Nanobody Substitutions at the Surface of a BrnT Family Toxin

A tryptophan on a strand of the target, a bacterial BrnT family toxin, marked one side of the site studied here. Aliphatic and acidic side chains lay on the strands around it, and a helix contributed a lysine, an arginine and a tyrosine. The binder was a nanobody of 114 residues. All complexes were modelled, and the binding outcomes drawn from them are predictions rather than measurements.

Target sequence: MEIEWDEIKRFANLRKHGYDLAEAGMVFETPYLIDLDLRRDYGEDRWIVLGYLKGDLIVLVYTDRGEKARIISLRKATLKERRIYEKRITYRL

Starting nanobody: QVQLVESGGGLVQAGGSLRLSCAASGSPLYKYSVGWYRQAPGKQRELVAAIMTVGNTNYADSVKGRFTLSRDNAKNTVYLQMNSLKPEDTAVYYCNVFGFYEYWGQGTQVTVSS

Residues are numbered sequentially along each chain, not by an antibody scheme. At the start, the binder's CDR1 lay against target Ile34 and Trp47, with its Lys31 forming a salt bridge to target Asp64. CDR3 reached across the strands to the target's Lys87, Arg88 and Tyr91.

The first candidate carried F98N in CDR3, and predicted affinity rose. The phenylalanine had packed against target Tyr91 and paired its backbone with Ile34. The asparagine instead lay against target Arg88 and hydrogen-bonded to its backbone, while binder Ser33 and Gly35 gained backbone hydrogen bonds to Tyr91. A smaller, polar side chain may have let the helix settle more favorably, although some hydrogen bonds elsewhere were lost. The substitution was kept.

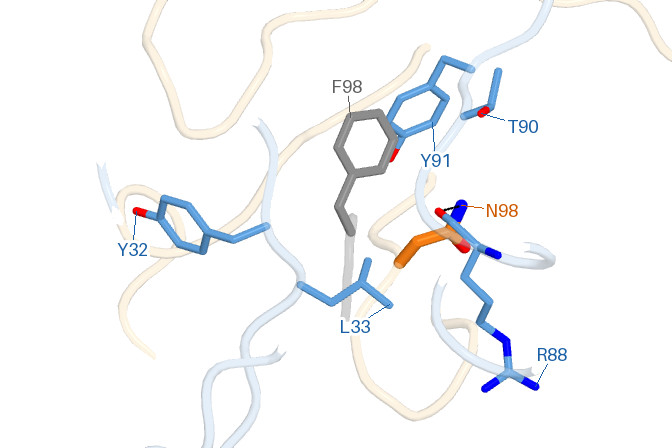
F98N, with the old side chain in gray, the new one in orange, and target residues including Arg88 and Tyr91 in blue. Each close-up shows one of several predicted models, with close polar atoms joined by dashes; the text goes by what most predictions agree on, which may be fewer bonds.

With P28A in CDR1, the next candidate scored level with the best design so far. Alanine packed against target Trp47 as proline had, suggesting that a small nonpolar group sufficed. Proline was retained.

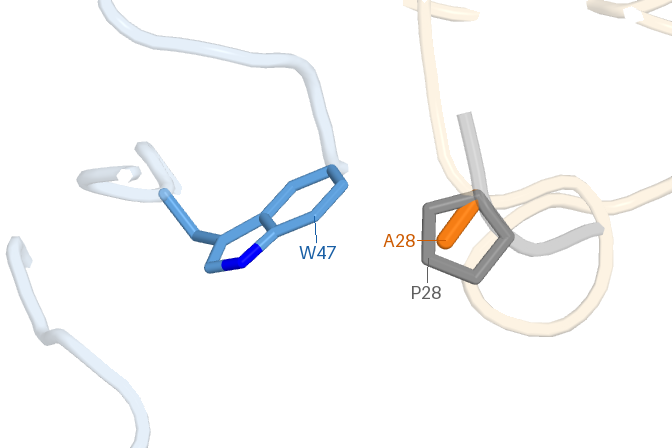
P28A beside target Trp47.

Predicted affinity rose with G99N in CDR3. Glycine had only grazed the target, whereas asparagine hydrogen-bonded to target Arg88 through both backbone and side chain. Binder Asn96 and Val97 also gained hydrogen bonds to that arginine. Its guanidinium group has several donors, and surrounding it with acceptors probably explained the gain. Asn99 was carried forward.

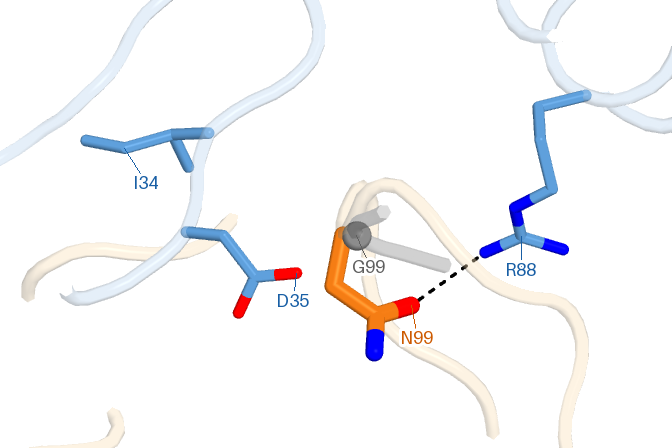
G99N with target Ile34, Asp35 and Arg88.

The CDR1 substitution Y32G scored far below the best design so far. The binder's tyrosine had packed between target Ile34 and Trp47, while glycine scarcely reached Ile34. The pose shifted, and binder Asn96 and Val97 lost their bonds to target Arg88, so the ring appeared to help position the whole nanobody.

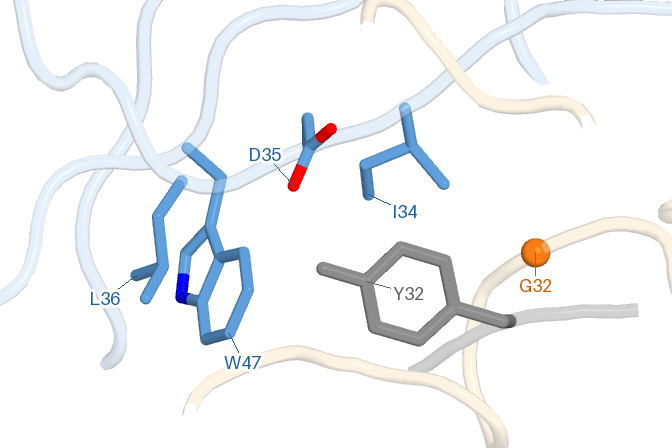
Y32G with target Ile34, Asp35 and Trp47.

At the same position, Y32N made predicted affinity fall sharply. The complex could not be modelled with confidence, but a short amide was presumably a poor replacement for a ring against two hydrophobic side chains. The tyrosine stayed.

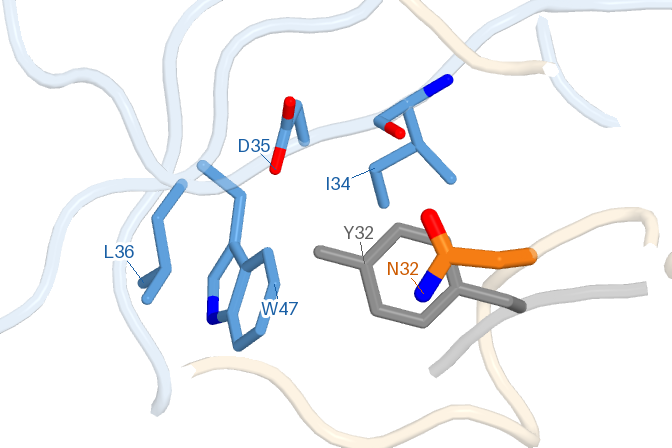
Y32N with target Ile34, Asp35 and Trp47.

A candidate combining N99G, F100A and E102D in CDR3 scored far lower. It removed the amide that bonded to target Arg88, shortened the glutamate resting on that arginine, and gave up a ring packed against target Leu33, Ile34, Ile48 and Leu50. No reliable pose emerged, and the loss could not be assigned to one substitution.

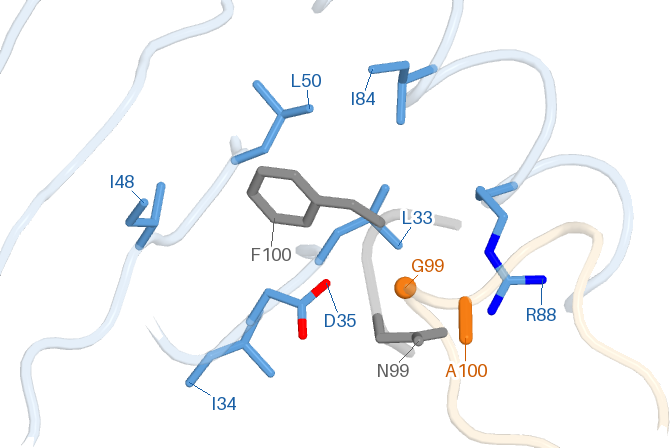
F100A and N99G, laid onto the earlier design's pose, with target Leu33, Ile48, Leu50 and Arg88.

Predicted affinity also fell steeply with N99W alone. The model gave no dependable placement, though an indole could not have accepted hydrogen bonds from target Arg88 as an amide can, and its bulk may have been hard to fit in the existing pose.

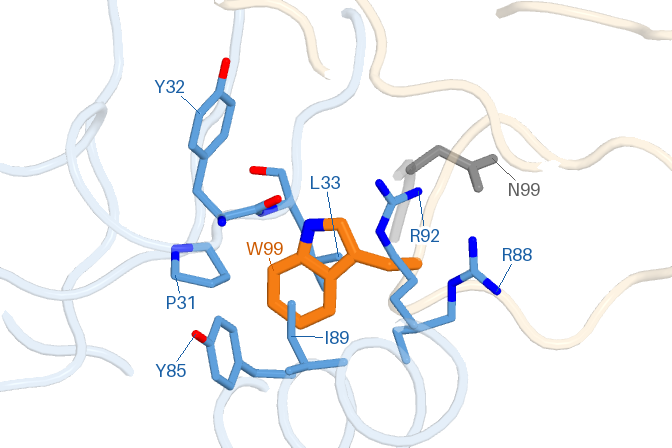
N99W, laid onto the earlier design's pose, with target Leu33, Tyr85 and Arg88.

Together, N98L, Y101L and E102I scored well below the best design so far, by a large margin. Leu98 kept the backbone pairing with target Ile34 but lost the asparagine's hydrogen bond to the backbone of target Tyr32. Leu101 remained marginal, and Ile102 lay against target Arg88 with no charge to complement it. The pose moved, perhaps because the loop had become too nonpolar for this surface.

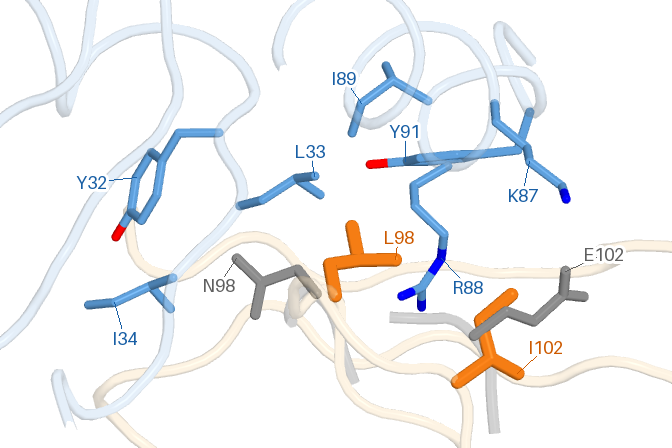
N98L and E102I with target Tyr32, Ile34, Lys87 and Arg88.

The combination of S27T and S33P in CDR1 with N99P brought a large fall in predicted affinity. Neither serine had held a firm contact, whereas Asn99 had bonded to target Arg88. Proline lacks that amide and constrains the backbone, but without a credible pose the cause remained uncertain.

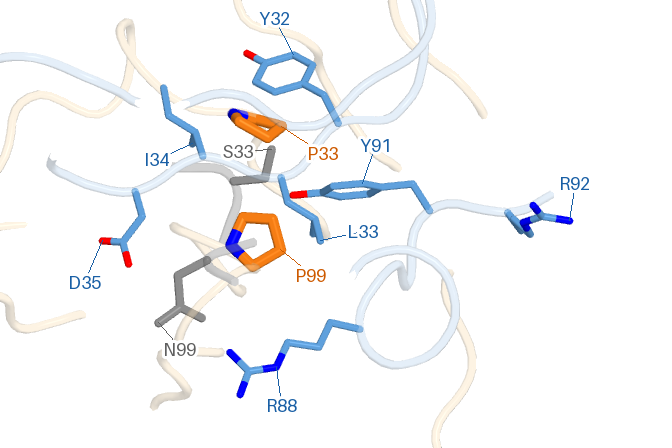
N99P and S33P with target Ile34, Arg88 and Tyr91.

The candidate with S27N, N98F and E102Y likewise scored far lower. Binder position 27 stayed peripheral, Phe98 lacked the hydrogen bond to the backbone of target Tyr32, and Tyr102 packed on target Arg88 without an opposing charge. Binder Asn96 also lost its bond to the arginine. Weaker polar pairing was a plausible cause.

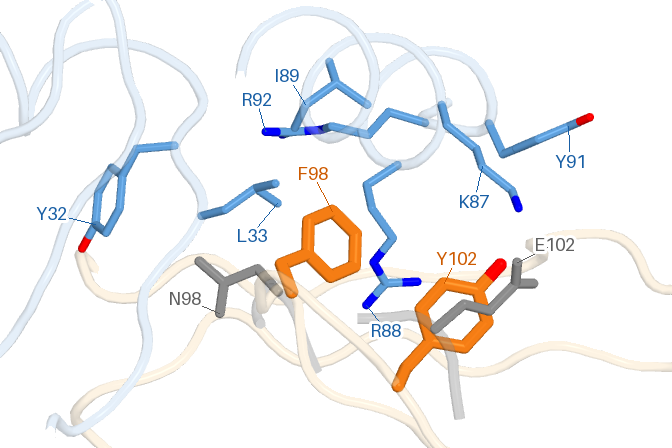
N98F and E102Y with target Tyr32, Lys87 and Arg88.

Predicted affinity held steady with Y30Q in CDR1. The tyrosine had only brushed target Asp64, and glutamine made no lasting contact, so little seemed to be at stake. The substitution was not adopted.

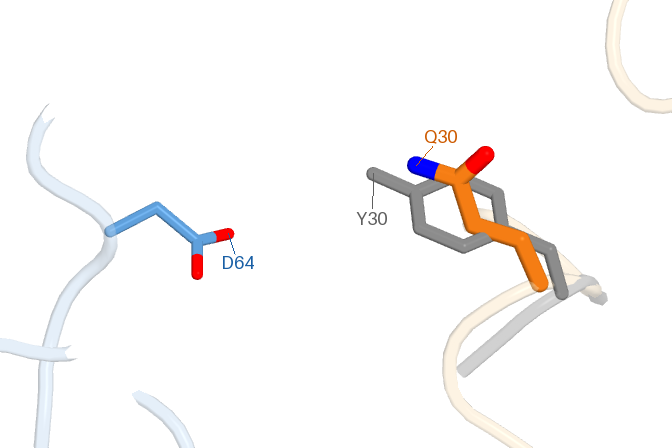
Y30Q near target Asp64.

F100L in CDR3 also scored about the same. Leucine still packed against target Leu33, Asp35 and Leu50 and kept the backbone hydrogen bond to Asp35, though it no longer packed on Ile34 or Ile48. This patch apparently accepted an aliphatic side chain as readily as a ring. Phe100 remained.

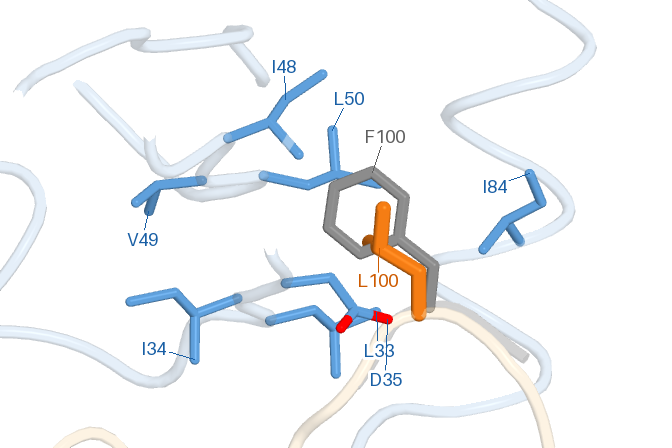
F100L with target Leu33, Asp35, Ile48 and Leu50.

A candidate carrying Y30R, S33N and E102D scored above the best design so far. Arg30, like the tyrosine, hardly met target Asp64. Asn33, where serine had made no stable contact, packed against the target's terminal Leu93 and hydrogen-bonded to its backbone. Glu102 had simply rested on target Arg88, but the shorter aspartate formed salt bridges with both Lys87 and Arg88 and a hydrogen bond to Tyr91. Either new set of contacts could have contributed, and all three substitutions were carried forward.

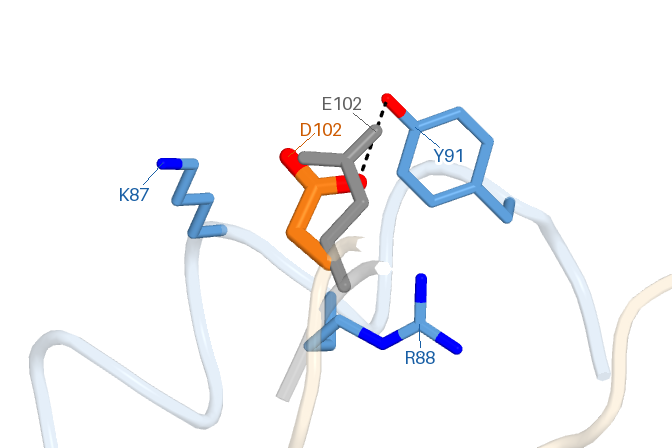
E102D with target Lys87, Arg88 and Tyr91.

Predicted affinity fell greatly with N96E, N99W and D102V, all in CDR3. Glu96 turned a hydrogen bond with target Arg88 into a salt bridge, and in a shifted pose Trp99 packed among target Leu33, Ile34, Ile48, Leu50 and Ile84. However, the bonds from binder position 99 to Arg88 disappeared, Val102 made no persistent contact, and binder Asn33 left target Leu93. The new packing evidently did not offset these losses.

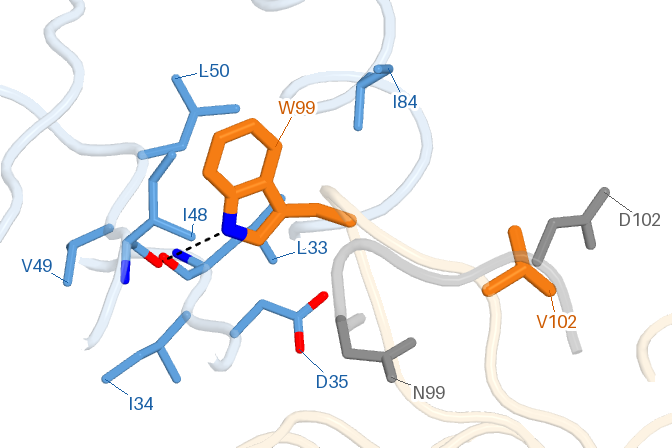
N99W and D102V, with the old binder laid onto the new pose, near target Leu33, Ile48 and Leu50.

Reverting three positions with N98F, N99G and D102E gave a candidate far below the best design so far. Phe98 returned to target Tyr91, Gly99 held target Arg88 through its backbone alone, and Glu102 kept only the salt bridge to target Lys87. Binder Asn33 again lost target Leu93, suggesting that its contact depended on how CDR3 sat.

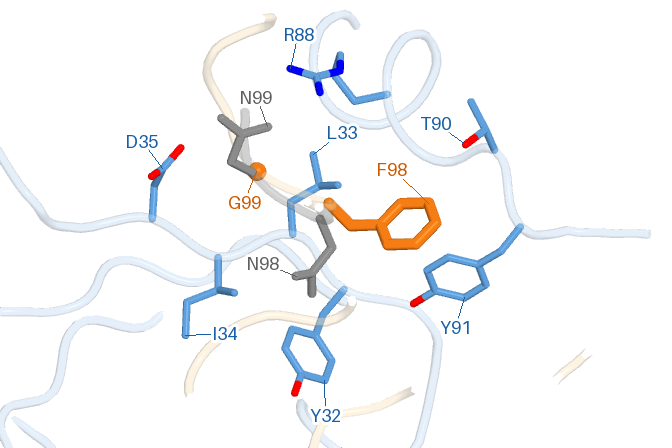
N98F and N99G with target Tyr32, Arg88 and Tyr91.

With S27L and V34M in CDR1 and D102E, predicted affinity again fell a long way. The first two positions had little contact before or after. In an altered pose, Glu102 made none of the aspartate's bonds to the target helix, and binder Tyr32 stopped packing on target Ile34. Whether the longer acid or the CDR1 changes moved the binder was unresolved.

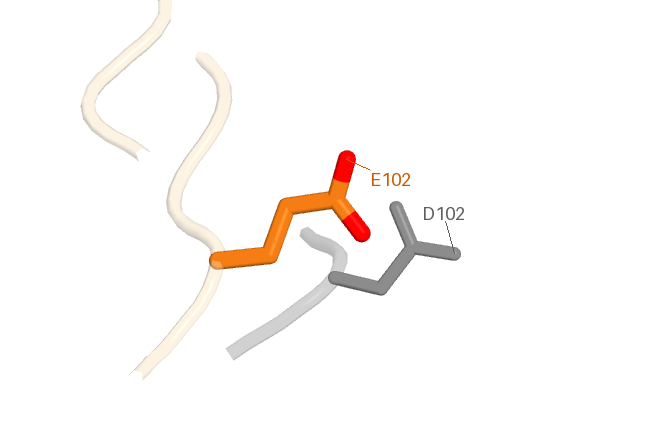
D102E, with the old binder laid onto the new pose and no target residue close enough to be drawn.

The candidate with P28T, N98F and Y101D scored far lower as well. Thr28 retained little of the proline's packing on target Trp47, and Phe98 traded contacts with target Tyr32 and Leu93 for Tyr91. Asp101 kept the backbone bond to target Arg88 but placed a negative charge near target Asp35, a likely source of repulsion. A new salt bridge from binder Arg30 to target Asp64 did not compensate.

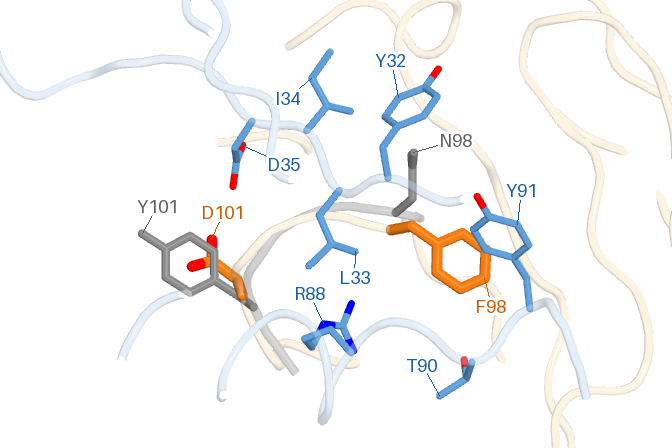
N98F and Y101D with target Tyr32, Asp35, Arg88 and Tyr91.

The best design overall therefore carried Y30R, S33N, F98N, G99N and E102D. Its predicted affinity was far above that of the starting nanobody, and its interface was modelled with confidence.

Final nanobody: QVQLVESGGGLVQAGGSLRLSCAASGSPLRKYNVGWYRQAPGKQRELVAAIMTVGNTNYADSVKGRFTLSRDNAKNTVYLQMNSLKPEDTAVYYCNVNNFYDYWGQGTQVTVSS

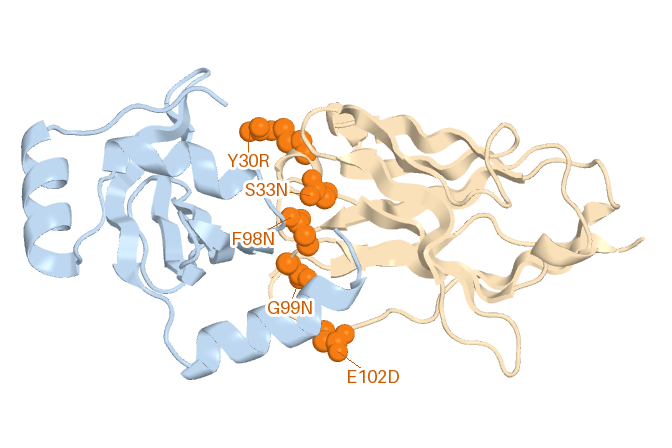
The final complex, with the target in pale blue, the binder in pale orange, and side chains that differ from the start as orange spheres.

The predictions favored compact polar side chains toward the target's helix and tail. Target Arg88 was the center of this network, bonded by binder Asn96, Asn99, Asp102 and the CDR3 backbone. Asparagine was preferred to phenylalanine at binder position 98, and to glycine or tryptophan at 99. Asp102, bridging target Lys87 and Arg88, and Asn33, meeting target Leu93, were favored only as part of a combination.

Toward the strands, the models favored hydrophobic packing: tyrosine at binder position 32 against target Ile34 and Trp47, phenylalanine or leucine at 100 against target Leu33 and Leu50, and proline or alanine at 28. Binder Lys31 kept its salt bridge to target Asp64 but was never varied, while position 30 tolerated change. The predictions argued against shrinking binder Tyr32 or placing bulky hydrophobic residues at 98 and 99 and, less certainly, against removing the charge at 102 or bringing an acid close to target Asp35.